A protein surface that mixes nonpolar and charged groups poses a chemical problem for a binder: it must bury the former closely while replacing the water it strips from the latter. Here that surface belongs to a long-chain acyl-CoA synthetase from Bacillaceae, possibly a single domain of the enzyme, and the binder is a 92-residue minibinder.

Target: MEKKYFLLRWKVLYGHPSLLESAIVGIPDKLFGEQVKAYVVIRDNVKPNEEEIKGFLKERIADYKVPQYVDFVQELPRNPGGKVLKDKLVQMHG

Starting binder: SDREFLKKYRDDFKELVRLYDEGKYDEFIKLTAKILEKVEDPERLFELMERLAAEFDPEVAEDFQEEGVFSKEFMIKAMKKGSKIVLKYLDQ

The predicted pose of the binder on its target:
Amino acid sequence: MEKKYFLLRWKVLYGHPSLLESAIVGIPDKLFGEQVKAYVVIRDNVKPNEEEIKGFLKERIADYKVPQYVDFVQELPRNPGGKVLKDKLVQMHG
Amino acid sequence: SDREFLKKYRDDFKELVRLYDEGKYDEFIKLTAKILEKVEDPERLFELMERLAAEFDPEVAEDFQEEGVFSKEFMIKAMKKGSKIVLKYLDQ
């Protein structure tokens, strides 16, 4: 039974008026092993709101993928082919 | 059959590819939404696209399986690639 991630991702992207893109990654944590963090790009002129983003995702994605932390960024890092570089996002965690 | 299911949307897939090639991404997104509204089982549609991709272009299949990345550009590109694979399959 394969999960249907593409439809879910489509619904998330087009279900939020201000969400332009997001990448959810696991971050190593000395105390908890691994924590979930989202890097989020939102529309200009929208006030960043971490709890609103968490609540939106909680309604739409599996509980274990709901981010504990949200960073608002201007862009996601990509390779020349356009694929988001998750390893770079992990390195950016500070 | 899966082939007859996909044939219903052949013209839609052709239009998606055309819109992508012409850079009309807003229209691409609107057409995709219309397809998903009219498809009885949109999960079946994407499952079939993924399975065909696994046979013809495993990198595209990986794009359909990607978790945790929510990017309009990525999703549009993946949907265009999947549409081309379905069209190739239907032309056989």

All structures and binding outcomes below come from computation, and none has been measured. Each design adds mutations to the baseline, the best binder up to that point. The first baseline is the starting binder, which cannot be placed on the target with confidence.

## Design 1

With P42I, binding is expected to decrease relative to the baseline. The mutation exchanges a rigid proline in binder helix 3 for a branched, nonpolar isoleucine. Neither version docks reliably, so no contacts explain the decline.

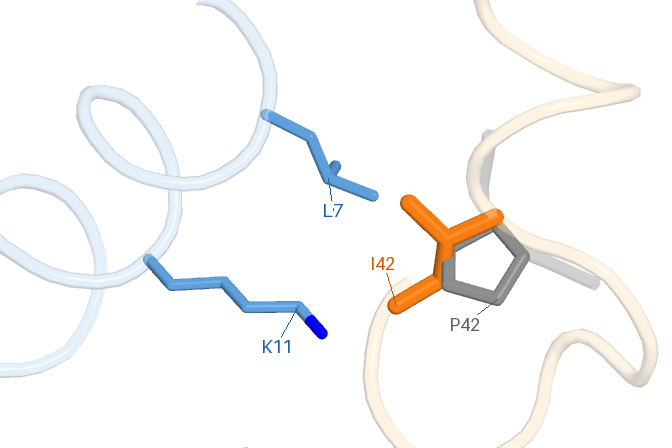
P42I near target Leu7 and Lys11, with the old binder laid onto the new pose, the old side chain gray, the new one orange and target residues blue. Here and below, any dashes link polar atoms that lie close in one sampled model; the text goes by what most predictions agree on, which may be fewer bonds.

## Design 2

Modeling suggests that, upon F46D, F70Y and M79E, the binder loses affinity. Two nonpolar side chains in helices 3 and 5 become acids, and the ring in strand 1 gains a hydroxyl. Placement stays uncertain, and the three effects cannot be separated.

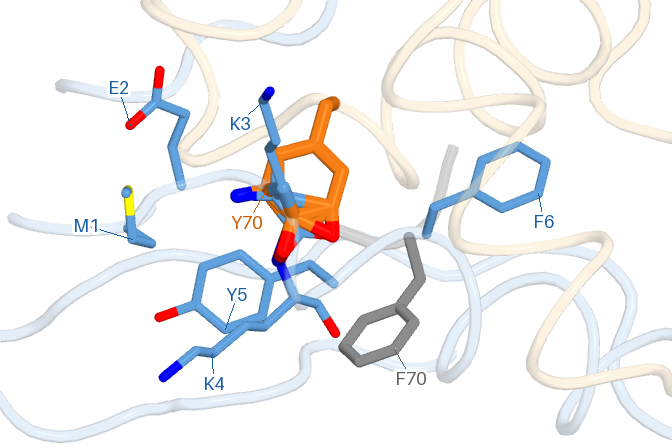
F70Y beside target residues Met1 to Phe6, with the old binder laid onto the new pose.

## Design 3

By the model's reckoning, the E43V, V69I and S71F variant is a weaker binder than the baseline. Helix 3 loses a charge and strand 1 gains nonpolar bulk, but this added hydrophobicity yields no defined interface.

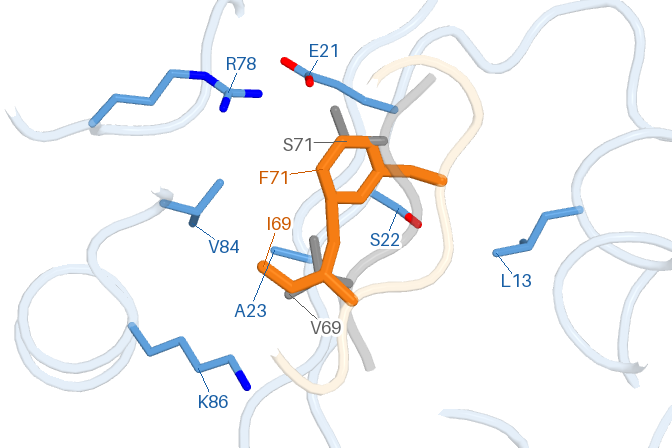
V69I and S71F with target Glu21, Ser22, Ala23 and Val84.

## Design 4

With F64E, E67M and F70I in place, the target is predicted to be engaged worse than by the baseline. Helix 4 trades a ring for an acid, the following loop loses an acid, and strand 1 turns aliphatic at position 70. Again there are no trustworthy contacts to interpret.

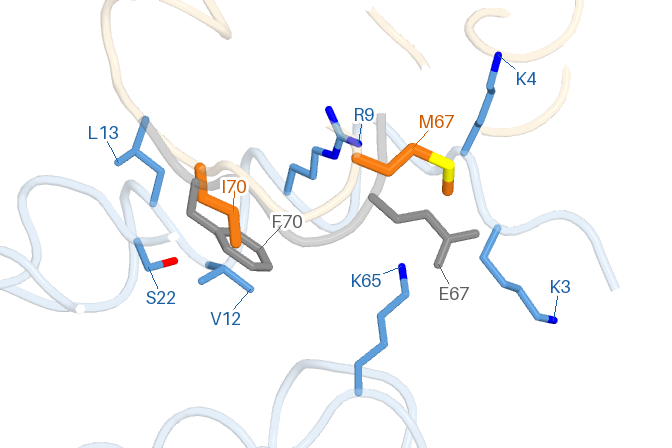
F70I and E67M with target Arg9, Val12, Leu13, Ser22 and Lys65.

## Design 5

Once I29F is made, the binder is predicted to grip the target far more tightly than the baseline does. A defined complex now emerges. Phe29, in binder helix 2, lies against target Trp10, Leu13 and Tyr14, and its backbone hydrogen-bonds to Tyr14. A broad, flat ring probably covers this largely aromatic helical face better than isoleucine can. I29F enters the baseline.

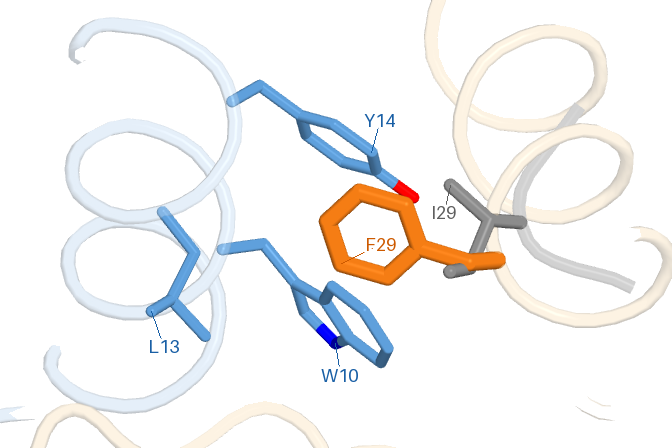
I29F with target Trp10, Leu13 and Tyr14.

## Design 6

If G68Q, F70I and M75T are tested together, the design should come out far behind the baseline. In the baseline, binder Gly68 and Phe70 make backbone hydrogen bonds with target strand residues Ile24 and Ser22, respectively, while Met75 in helix 5 touches target Phe6, Arg9, Trp10 and Leu13. The variant no longer docks convincingly, and this design alone cannot show which mutation is responsible.

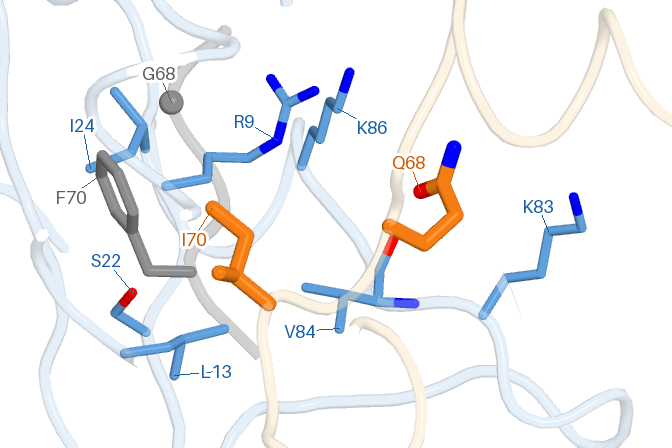
F70I and G68Q with target Arg9, Leu13, Ser22, Ile24 and Lys86.

## Design 7

With T32V, E73R and M75T, binding is expected to increase relative to the baseline. Val32 in helix 2 keeps threonine's contact with target Trp10 without a hydroxyl to bury, and Thr75 retains methionine's partners. In helix 5, Glu73 had formed a salt bridge with target Arg78, whereas Arg73 only grazes target Glu21.

Elsewhere, binder Lys72 gains backbone pairing with target Leu20, Phe70 reaches Leu8, and the Glu67 backbone bonds to Lys86, while binder Glu66 loses contacts with Arg9 and Lys86. The longer strand pairing may contribute, but no single mutation can be credited. All three are carried forward.

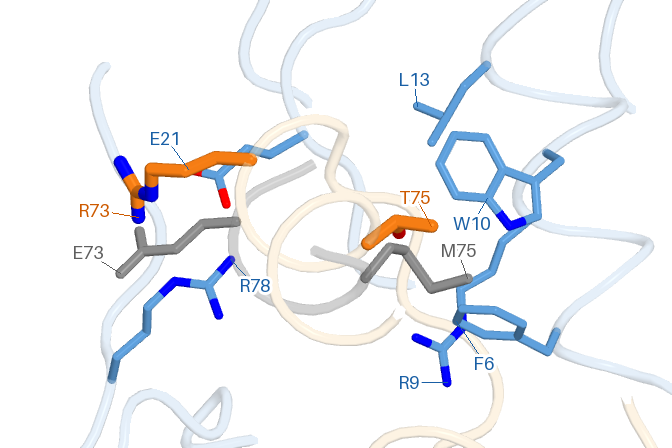
M75T and E73R with target Phe6, Arg9, Trp10, Leu13, Glu21 and Arg78.

## Design 8

Modeling suggests that, upon G68Q alone, the binder loses much of its affinity. Gly68, in the loop before strand 1, pairs its backbone with target Ile24; with glutamine, the binding mode becomes uncertain. In this particular background, the loop may need glycine's flexibility or small size.

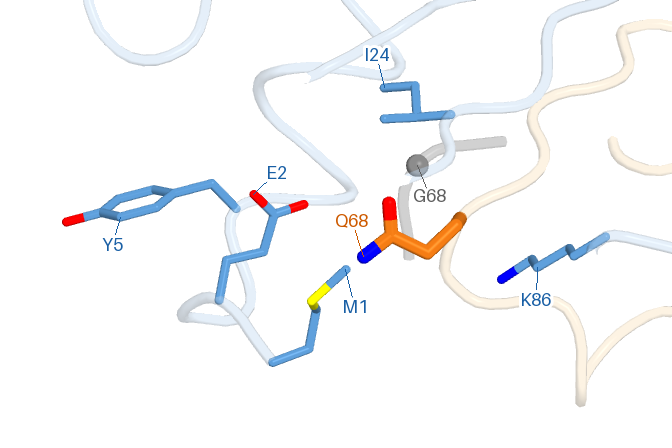
G68Q with target Tyr5, Ile24 and Lys86.

## Design 9

By the model's reckoning, the E67D, S71I and R73A variant is a much weaker binder than the baseline. Binder Glu67 had formed a salt bridge with target Lys65, while Ser71 hydrogen-bonded to target Glu21 and Arg73 brushed it. No reliable complex remains. A shorter acid may fall short of the lysine, and neither isoleucine nor alanine offers Glu21 a polar side chain.

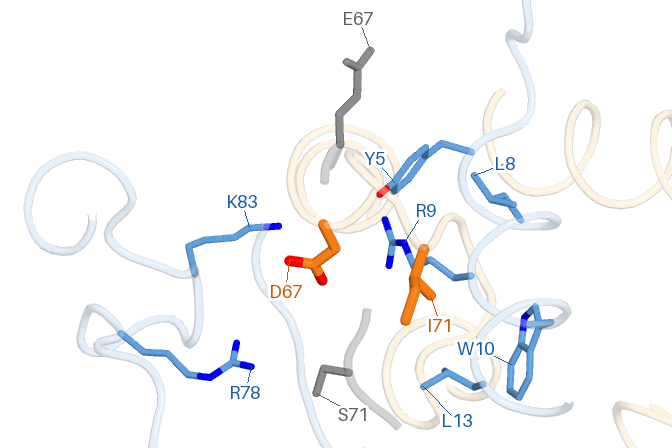
S71I and E67D with target Tyr5, Arg9, Leu13, Arg78 and Lys83, the variant laid onto the earlier design's pose.

## Design 10

With V32I, A33S and L36F in place, the target is predicted to be engaged far worse than by the baseline. All three lie in binder helix 2, where Val32 meets target Trp10, Ala33 meets Tyr14, and Leu36 spans Leu7 and Trp10. Each replacement is larger, and the docking becomes unreliable, suggesting that this face has little spare room.

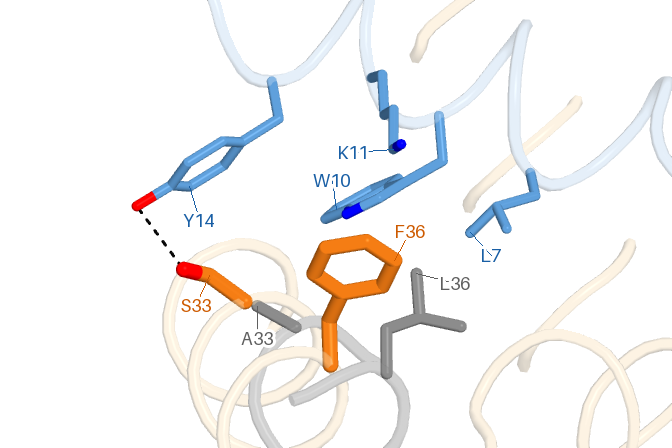
L36F and A33S with target Leu7, Trp10, Lys11 and Tyr14.

## Design 11

Once F29Y, D63N and F74W are made, the binder is expected to grip the target far more loosely than the baseline does. Tyr29 keeps target Trp10 but loses Leu13 and Tyr14, and binder Ala33 loses its backbone bond to Tyr14. Asn63 in helix 4 adds a hydrogen bond to target Arg9 but forfeits aspartate's salt bridge with Lys83.

Trp74 in helix 5 rests on target Arg78 and Gly82, which phenylalanine only skimmed. Binder Phe28 also reaches Trp10, and Phe70 and Lys72 reach Leu13. These additions apparently cannot offset the losses, although the cause is not isolated.

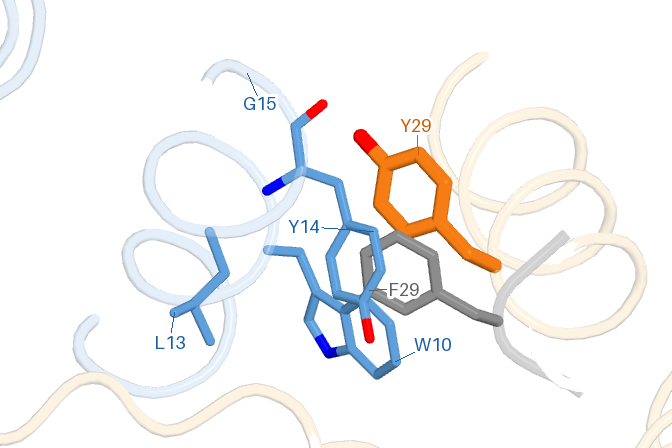
F29Y with target Trp10, Leu13, Tyr14 and Gly15.

## Design 12

If E43F is tested, it should come out far behind the baseline. Glu43 in binder helix 3 lies along target Lys4, and with phenylalanine the complex is no longer well defined. An acid plausibly suits this positive neighbor better than a nonpolar group, consistent with design 3, which includes E43V.

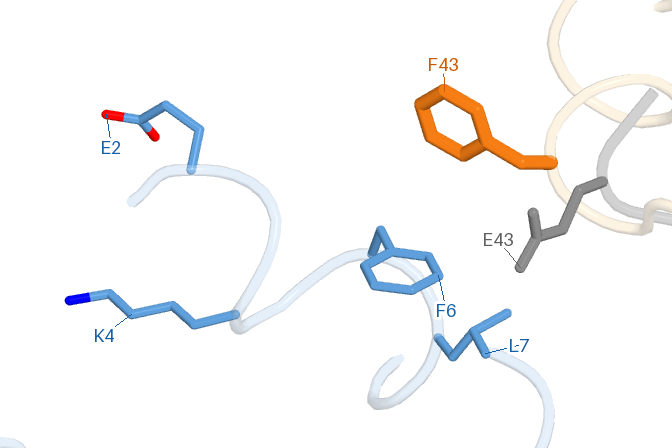
E43F with target Glu2, Lys4, Phe6 and Leu7.

## Design 13

With F70E, binding is expected to decrease sharply relative to the baseline. Binder Phe70 sits among target Leu8, Arg9, Val12 and Ser22, and the glutamate variant has no dependable placement. Despite the nearby arginine, burying a charge among these aliphatic groups is probably costly.

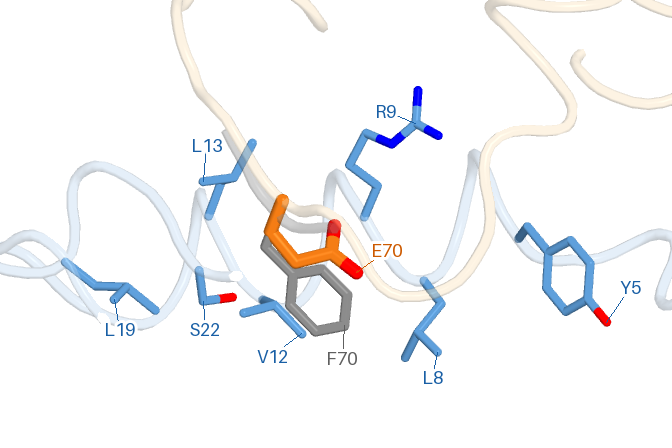
F70E with target Leu8, Arg9, Val12, Leu13 and Ser22.

## Design 14

Modeling suggests that, upon F70I, the binder gains affinity. Ile70 keeps the backbone pairing with target Ser22 and the contacts with Arg9 and Val12, while shifting from Leu8 to Leu13. Binder Lys72 now touches Leu13 too. Isoleucine is nonpolar and favors strands, which may suit this position; the declines in designs 4 and 6 could reflect their other mutations or different baselines. F70I is carried forward.

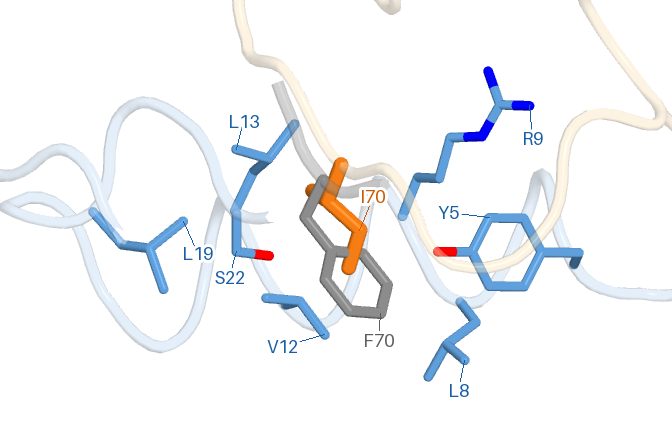
F70I with target Leu8, Arg9, Val12, Leu13 and Ser22.

## Design 15

By the model's reckoning, the L36I, A78W and M79E variant is a much weaker binder than the baseline. Binder Leu36 had covered target Leu7 and Trp10, while in helix 5 Ala78 touched Phe6 and Met79 touched Phe6 and Trp10. The variant cannot be placed confidently. Altered branching, a bulky indole or a charge against aromatic rings could each disturb this patch.

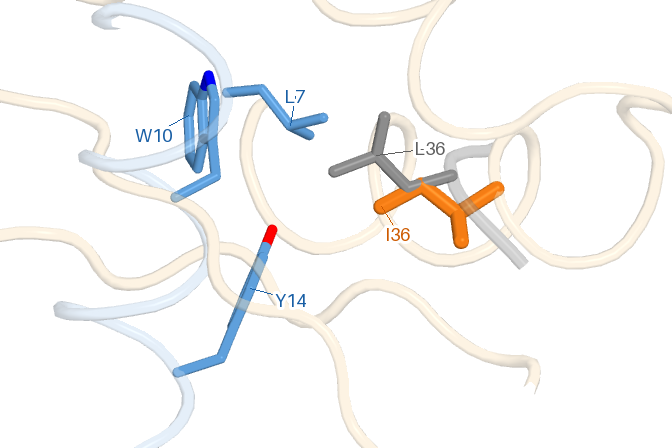
L36I with target Leu7, Trp10 and Tyr14, the variant laid onto the earlier design's pose.

## Design 16

With F29K, S71I and F74S in place, the target is predicted to be engaged far worse than by the baseline. The binder loses the ring facing target Trp10, Leu13 and Tyr14, the hydroxyl bonded to Glu21, and the ring lying on Arg78 and Gly82. Its orientation becomes uncertain. Poor chemical matches at positions 29 and 71 would agree with earlier designs, but neither is isolated here.

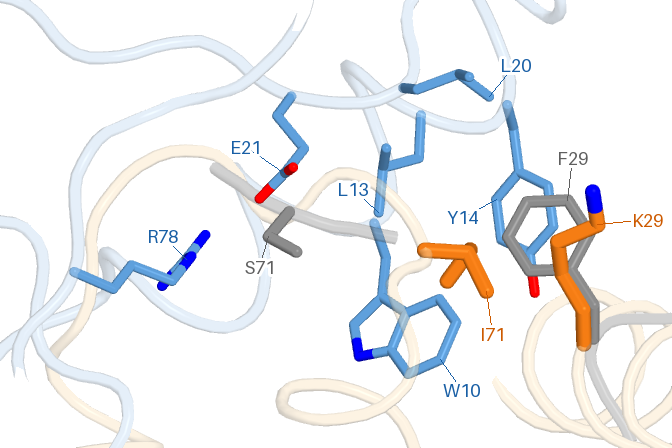
S71I and F29K with target Trp10, Leu13, Tyr14 and Glu21, the variant laid onto the earlier design's pose.

## Design 17

Once G68Q, K72L and F74D are made, the binder is predicted to grip the target far more tightly than the baseline does. Gln68 keeps the backbone pairing with target Ile24, adds a side-chain hydrogen bond to that backbone and leans on Lys86, though glycine's bond to Tyr5 is lost. Leu72, in helix 5, preserves its backbone pairing with target Leu20 and now buries against Leu20 as well as Leu13. Asp74 replaces a ring contact with a salt bridge to target Arg78, despite lying near the similarly charged Glu21.

Binder Glu66 regains its salt bridge with Lys86, Glu67 meets Tyr5 and Val69 meets Ala23, while their respective backbone bonds to Arg9, Lys86 and Tyr5 disappear. Because G68Q alone lowers predicted binding in design 8, its accommodation here presumably depends on Ile70, Leu72 or Asp74. All three mutations are kept.

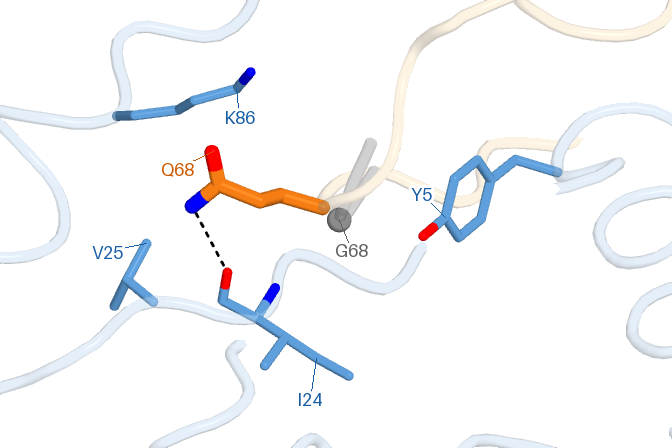
G68Q with target Tyr5, Ile24, Val25 and Lys86.

## The resulting binder

Design 17 is the best overall, with a confidently modeled interface and predicted binding far above that of the start. It carries I29F, T32V, G68Q, F70I, K72L, E73R, F74D and M75T.

Final binder: SDREFLKKYRDDFKELVRLYDEGKYDEFFKLVAKILEKVEDPERLFELMERLAAEFDPEVAEDFQEEQVISLRDTIKAMKKGSKIVLKYLDQ

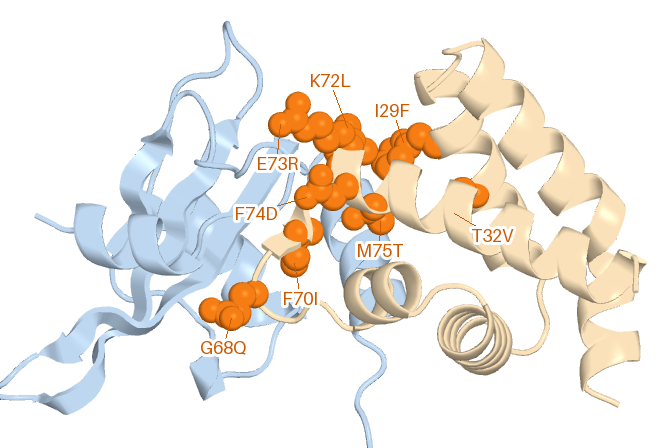
The whole final complex, with the target pale blue, the binder pale orange and side chains that differ from the start as orange spheres.

## What the target favors

The predictions favor close nonpolar coverage of the target helix bearing Phe6, Leu7, Trp10, Leu13 and Tyr14. Binder Phe29 has the clearest support, and is accompanied by Val32, Ala33, Leu36, Phe46, Thr75, Ala78 and Met79. They also favor backbone pairing of binder positions 68, 70 and 72 with target Ile24, Ser22 and Leu20, with aliphatic side chains at 70 and 72. Glutamine at 68 is favored only in the final context.

Around this core, the preferred design matches polar groups: binder Glu43 and Glu47 face target Lys4, Glu62 faces Lys83, Glu66 faces Lys86, Asp74 faces Arg78, and Ser71 and Arg73 face Glu21.

The predictions disfavor an acid at binder position 70 and a nonpolar ring at 43. Less directly, since the evidence comes from combined mutations, they disfavor tyrosine or lysine at 29, added bulk at 32, 33, 36 and 78, acids at 46 and 79, and nonpolar replacements for Ser71.